Researcher: The surface our nanobody covers takes in a helix near the target's N-terminus, a loop further along the chain, and the C-terminal tail. The target is a MarR family transcriptional regulator from Burkholderiaceae.

Target sequence: MSLYHENFVWPLDMPGLKKLVLCYVAREARLQSSEAELTIREIAFRCGVSDSAVRTYLKELEQDGHITRLVGPGKTVVYRVNLGEAACSA

Starting nanobody: QLQLVESGGGLVQAGGSMRLSCAASGSSSYSLSGWHRQAPGKQRELVAAIYYDIPEYDDSVKGRFTISRDNTKNTVYLQMNSLKVEDTAVYYCARYAISYYGMRPYWGQGTQVTVSS

Backbone model:
Amino acid sequence: MSLYHENFVWPLDMPGLKKLVLCYVAREARLQSSEAELTIREIAFRCGVSDSAVRTYLKELEQDGHITRLVGPGKTVVYRVNLGEAACSA
Amino acid sequence: QLQLVESGGGLVQAGGSMRLSCAASGSSSYSLSGWHRQAPGKQRELVAAIYYDIPEYDDSVKGRFTISRDNTKNTVYLQMNSLKVEDTAVYYCARYAISYYGMRPYWGQGTQVTVSS
């Protein structure tokens, strides 16, 4: 669970249900890797949206550069959360 | 403007300990703070963060490093134990101003930590 990653999501300007999905993914990310191993069903249940809506939002979040979809061990899907320049600028 | 004063770095033998400090000027408090490090030729990486009193650590330092804060001094600390040569880096403090419209990081100037074998 990562409150660090989640804190970077709240100020983003995006539609509410898409933001909720990103907040959940970010909250589940590991601090080390920024990676969360999640299923569509889990995201849909936790966010209170349909499986198809989750698939659409994740695709849009990836296209917009907020996440990167990776293939984990054993055919699992992993999402890496991209925090952008604000987290790394100095 | 916020100014951060980092202190505590230097040279230490492997297996040793060191404590870094990051004091923020002014009366503002920050709910989110962190320590990053950058080794030569590598990108800056998050080592530890603290949100209010909830610490989070990179797996490479968990059990060896402790992040803490003292609100009366507006200071965040990184206690580093069981230091390894791989921990050699410039360590940067970050303090985050969180607003309705965004999040603004404030960075320290960095302090060198060198761990000799």
């Amino acid at each position: 669970m990562s409150l660090y990653h989640e804190n970077f999501v709240w100020p983003l300007d995006m539609p509410g249900l898409k933001k909720l999905v990103l907040c959940y993914v970010a909250r589940e990310a590991r601090l080390q890797s920024s990676e969360a191993e999640l299923t569509i069903r889990e995201i849909a249940f936790r966010c209170g949206v349909s499986d198809s809506a989750v698939r659409t939002y994740l695709k849009e979040l990836e296209q917009d550069g907020h996440i990167t979809r990776l293939v984990g061990p054993g055919k699992t899907v992993v999402y890496r959360v991209n925090l952008g320049e604000a987290a790394c600028s100095a | 403007q916020l100014q951060l004063v980092e202190s505590g770095g230097g040279l230490v033998q492997a297996g040793g300990s060191m404590r870094l400090s990051c004091a923020a000027s002014g009366s503002s408090s920050y709910s989110l703070s962190g320590w990053h490090r950058q080794a030569p030729g590598k990108q800056r990486e998050l080592v530890a963060a603290i949100y209010y009193d909830i610490p989070e650590y990179d797996d490479s330092v968990k059990g060896r490093f402790t992040i803490s804060r003292d609100n009366t001094k507006n200071t965040v600390y990184l206690q580093m134990n069981s230091l390894k040569v791989e921990d050699t880096a410039v360590y940067y403090c970050a303090r985050y101003a969180i607003s309705y419209y965004g999040m603004r990081p404030y960075w320290g100037q960095g302090t060198q930590v060198t761990v000799s074998s």

Modeller: The structures and binding effects we discuss are computed, and none is an experimental finding. Numbering runs sequentially along each chain, not by an antibody scheme. Every mutation is made in the best nanobody so far, the parent.

Researcher: Binder Glu56 in CDR2 lies against target Ser2 and Leu31 and hydrogen-bonds to the backbone of Leu3 and Tyr4. What does E56V do?

Modeller: Predicted affinity decreases, so the parent stays. The variant cannot be placed reliably, but valine's side chain cannot accept hydrogen bonds, which probably explains the loss.

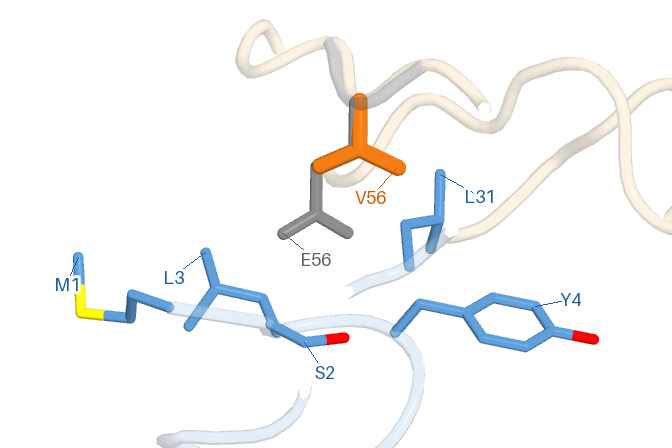
E56V overlaid on the parent's pose near target Ser2, Leu3, Tyr4 and Leu31, with the old side chain gray, the new orange and target residues blue. Dashes in these pictures mark polar contacts in a single prediction; the text goes by what most predictions agree on, which may be fewer bonds.

Researcher: What about Y51L? That CDR2 tyrosine rests on target Leu3 and Asn7.

Modeller: It gives a predicted loss and is dropped. The pose is uncertain, though leucine may cover this helix less well than a broad ring.

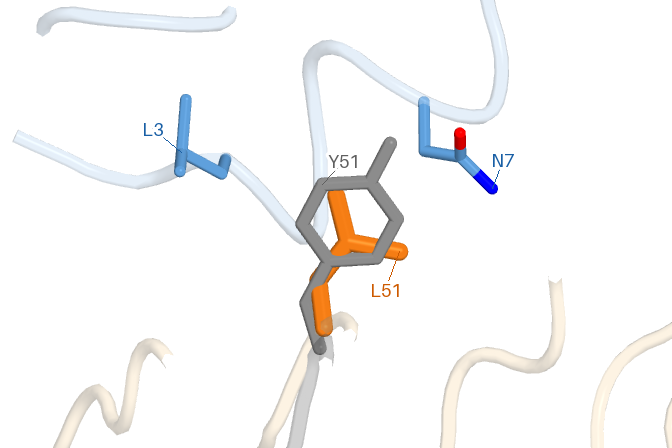
Y51L beside target Leu3 and Asn7.

Researcher: And D58T, where the aspartate contacts target Gln32?

Modeller: A predicted gain, making this the parent. Thr58 still meets Gln32, and binder Asp59 adds a backbone hydrogen bond to it, while binder Glu56 leaves target Leu31. An uncharged, branched side chain may seat this segment better against the loop.

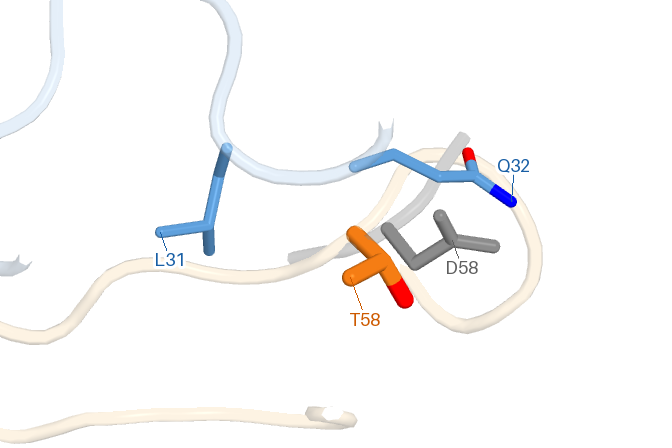
D58T beside target Leu31 and Gln32.

Researcher: Binder Tyr57 grazes target Leu31, and Pro105 in CDR3 sits on target Ala86. How do Y57N and P105N fare together?

Modeller: Predicted affinity decreases sharply, and neither is kept. No dependable pose emerges. Losing aromatic bulk or proline's rigidity could be responsible, but the trial cannot separate them.

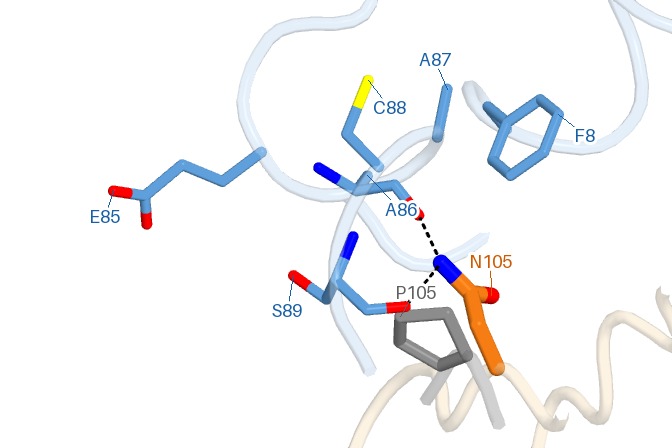
P105N near target Phe8 and the stretch from Glu85 to Ser89.

Researcher: Y100G and Y101H replace CDR3 tyrosines that lack consistent target contact. What follows?

Modeller: Predicted affinity increases, and both carry forward. Gly100 brushes target Pro11 and His101 settles against target Asp13, while binder Trp107 loses target Ser89. Histidine may suit the acidic neighbour, or glycine may free the loop; neither can be credited alone.

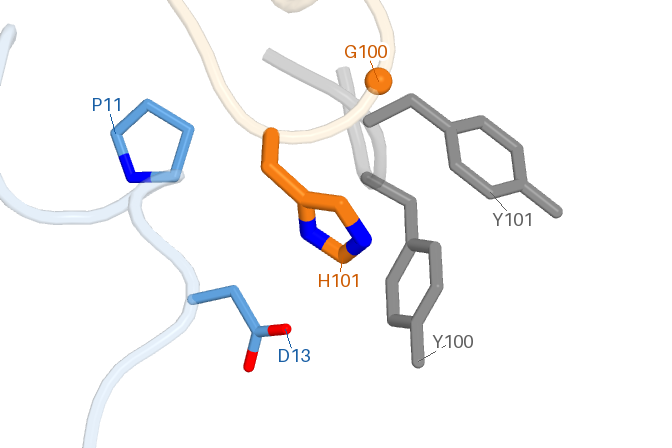
Y100G and Y101H near target Pro11 and Asp13, with the old binder overlaid on the new pose.

Researcher: Now E56Y with H101K? Glu56 contacts target Ser2 and Leu3 and retains its backbone bonds, while His101 meets target Asp13.

Modeller: The predicted loss is large, so the parent stands. Without a trustworthy pose, I can only suggest that tyrosine, like valine, fails to replace the carboxylate's hydrogen bonds. Lysine may contribute too.

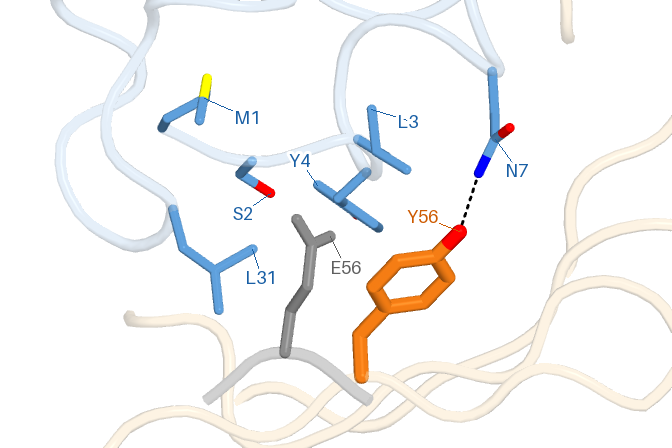
E56Y near target Ser2, Leu3, Tyr4 and Leu31.

Researcher: What happens with P105Y alone, replacing the proline on target Ala86?

Modeller: Predicted affinity decreases, and proline stays. Tyrosine reaches target Phe8 as well as Ala86, so the contacts do not explain the loss. Proline's constrained backbone may help shape CDR3.

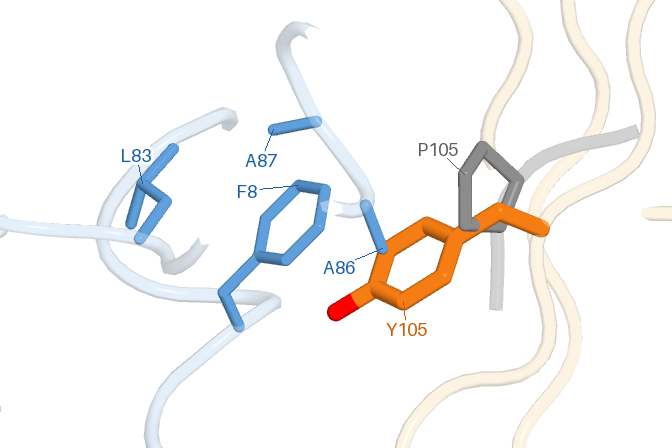
P105Y near target Phe8, Leu83, Ala86 and Ala87.

Researcher: Binder Thr58 now lies against target Leu31 and Gln32, and binder His101 against target Asp13. What of T58D with H101G?

Modeller: The pair brings a large predicted loss and is discarded. Asp58 keeps Gln32 but loses Leu31, and Gly101 only skims target Pro11 and Leu12. Binder Glu45 gains a hydrogen bond to Gln32, apparently too little compensation. Either mutation could be responsible.

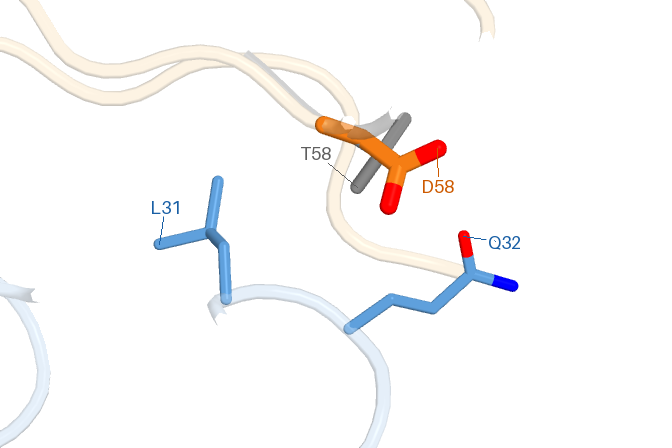
T58D beside target Leu31 and Gln32.

Researcher: Ser33 in CDR1 has no persistent contact with the target. How does S33A fare?

Modeller: It yields a predicted gain and joins the parent. Ala33 makes no lasting contact either, but binder Tyr30 now touches and hydrogen-bonds to target Asn7, and binder Leu32 reaches target Phe8. Binder Thr58 loses target Leu31, and binder Tyr96 loses its packing and hydrogen bond with target Tyr4. The benefit seems indirect, perhaps from repositioning CDR1.

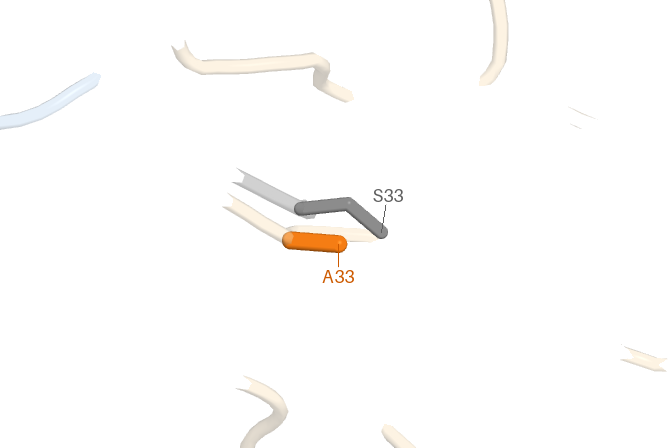
S33A, with no target residue close enough to draw.

Researcher: In this parent, His101 only brushes target Pro11, Leu12 and Asp13. What does H101G do alone?

Modeller: Predicted affinity is essentially unchanged, and histidine stays. Glycine skims the same residues, suggesting the ring contributes little here.

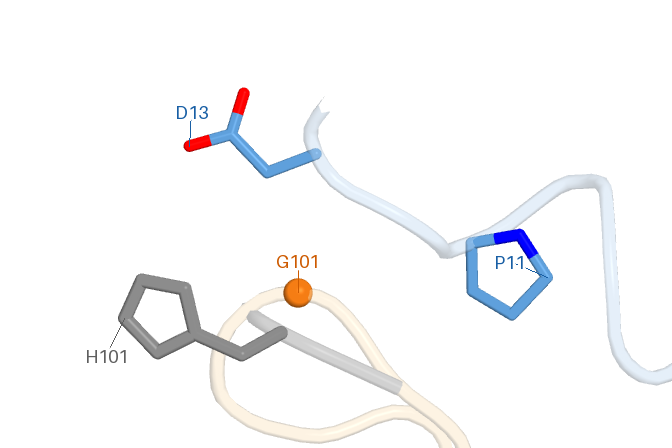
H101G near target Pro11 and Asp13.

Researcher: And T58D with H101G on this parent, where Thr58 contacts target Gln32 and His101 has those same light contacts?

Modeller: That is a predicted loss, so neither is adopted. Since H101G alone is neutral, Asp58 is the likely cause. Both positions keep their contacts, which leaves the reason open, though partly burying a charge could be costly.

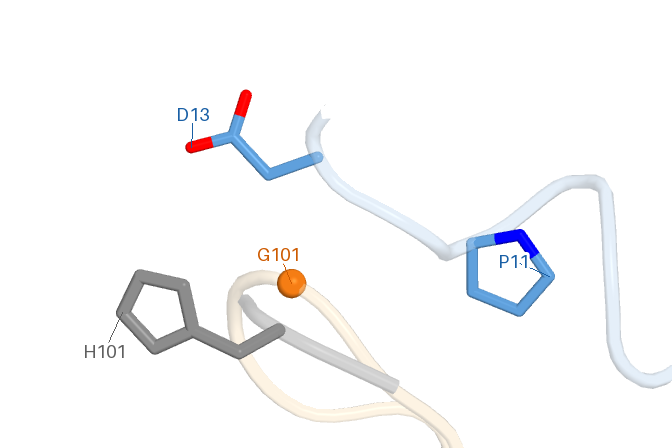
H101G, from the paired mutations, near target Pro11 and Asp13.

Researcher: Binder Tyr30 touches and hydrogen-bonds to target Asn7, and binder Tyr96 leans on target Phe8. What comes of Y30G with Y96E?

Modeller: Predicted affinity decreases steeply, and both tyrosines stay. The binding pose is unresolved. Glycine removes a hydrogen-bonding ring and glutamate would put charge beside a nonpolar one, so either could hurt.

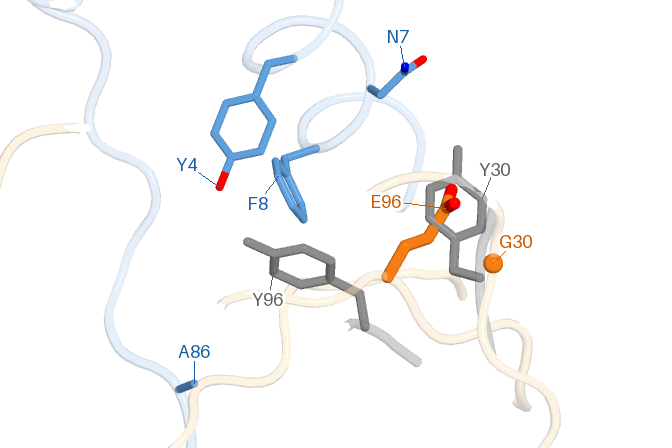
Y30G and Y96E near target Tyr4, Asn7, Phe8 and Ala86.

Researcher: How about H101A, with the histidine still grazing target Pro11, Leu12 and Asp13?

Modeller: There is no appreciable predicted change, and the parent remains. Alanine just brushes Leu12, again suggesting that this parent depends little on that side chain.

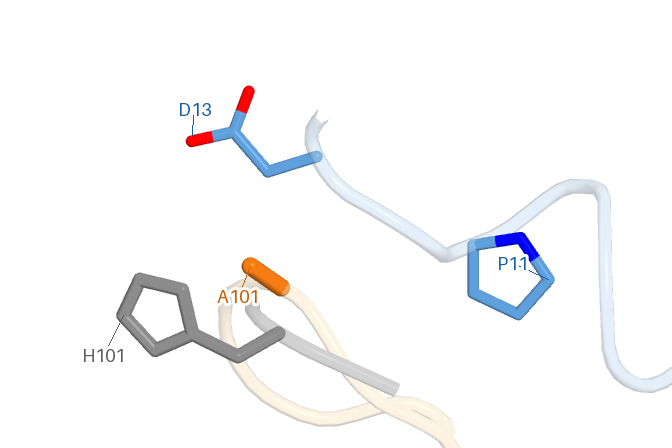
H101A near target Pro11 and Asp13.

Researcher: Y96W enlarges the ring that rests on target Phe8. What is the result?

Modeller: Predicted affinity holds about level, so tyrosine stays. Tryptophan contacts target Tyr4 and Phe8 and hydrogen-bonds to the backbone of target Ala86, while binder Thr58 regains target Leu31. The cost of accommodating a larger ring may offset these additions.

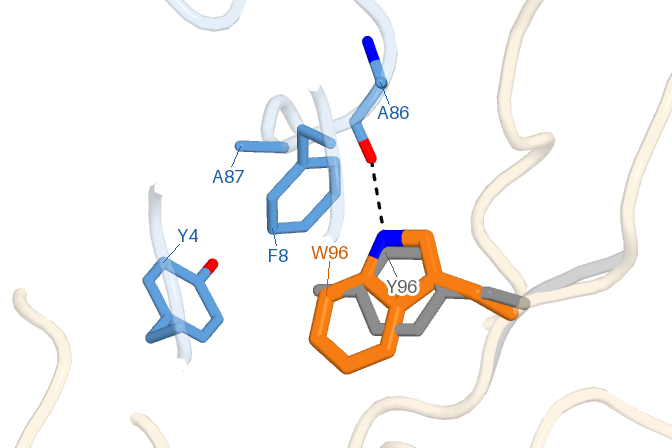
Y96W near target Tyr4, Phe8, Ala86 and Ala87.

Researcher: What about Y57T, S99T and G102I together? Tyr57 skims target Leu31, Ser99 has no regular contact, and Gly102 grazes target Pro11.

Modeller: Predicted affinity increases, and all three enter the parent. Thr57 still skims Leu31, while Thr99 and Ile102 make no sustained contact. Binder Thr58 regains Leu31, and binder Ser60 forms backbone and side-chain hydrogen bonds with target Gln32. A closer fit to that loop may explain the gain, but no mutation is isolated.

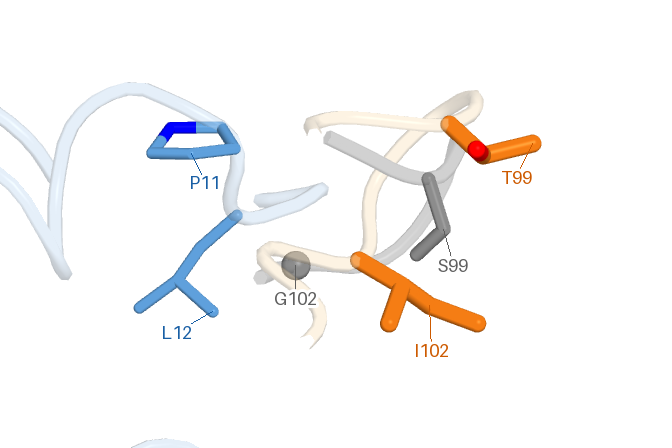
S99T and G102I near target Pro11 and Leu12.

Researcher: And Y51N, I54L and H101Y? Tyr51 rests on target Asn7 and Ile54 on target Leu3. His101 now contacts target Asp13 and hydrogen-bonds to the backbone of target Pro11.

Modeller: Together they give a predicted loss and are set aside. Asn51 hydrogen-bonds to Asn7, Leu54 loses steady contact, and Tyr101 keeps Asp13 without the Pro11 bond. Binder Glu56 gains a hydrogen bond to target Ser2 but stops packing against Leu3. Uncovering Leu3 is a plausible cause, though any of the three could contribute.

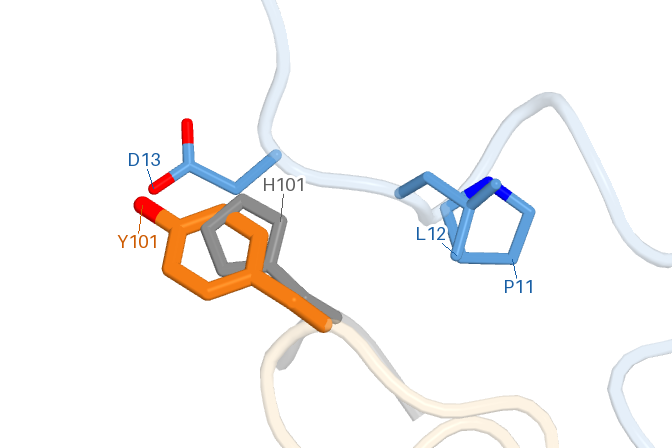
H101Y near target Pro11, Leu12 and Asp13.

Researcher: Which design is best overall?

Modeller: The one carrying S33A, Y57T, D58T, S99T, Y100G, Y101H and G102I. Its predicted gain over the start is large, with moderate confidence in the modelled interface.

Final nanobody: QLQLVESGGGLVQAGGSMRLSCAASGSSSYSLAGWHRQAPGKQRELVAAIYYDIPETTDSVKGRFTISRDNTKNTVYLQMNSLKVEDTAVYYCARYAITGHIMRPYWGQGTQVTVSS

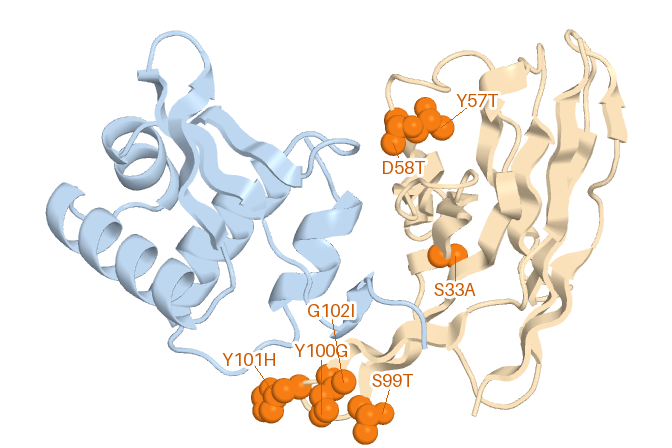
The final complex, with the target pale blue, the binder pale orange and side chains that differ from the start as orange spheres.

Researcher: So what does this target want from a binder?

Modeller: At the target's N-terminal helix, the predictions favor binder Glu56 accepting backbone hydrogen bonds, with aromatic and nonpolar side chains covering target Leu3, Tyr4, Asn7 and Phe8. These include binder Tyr30, Leu32, Tyr51, Ile54, Met103 and either tyrosine or tryptophan at 96, though not all are tested individually.

At the target's Arg30 to Gln32 loop, they favor neutral threonine at binder position 58, alongside binder Asp59's salt bridge to Arg30 and binder Ser60's hydrogen bonds to Gln32. Binder Pro105 and Trp107 cover the tail, and alanine at 33 seems to help indirectly. Binder position 101 tolerates small residues where its contacts are light.

The predictions disfavor replacing binder Glu56 or Pro105, removing the rings that face the helix, and restoring aspartate at 58. Extra contacts alone do not guarantee a predicted gain.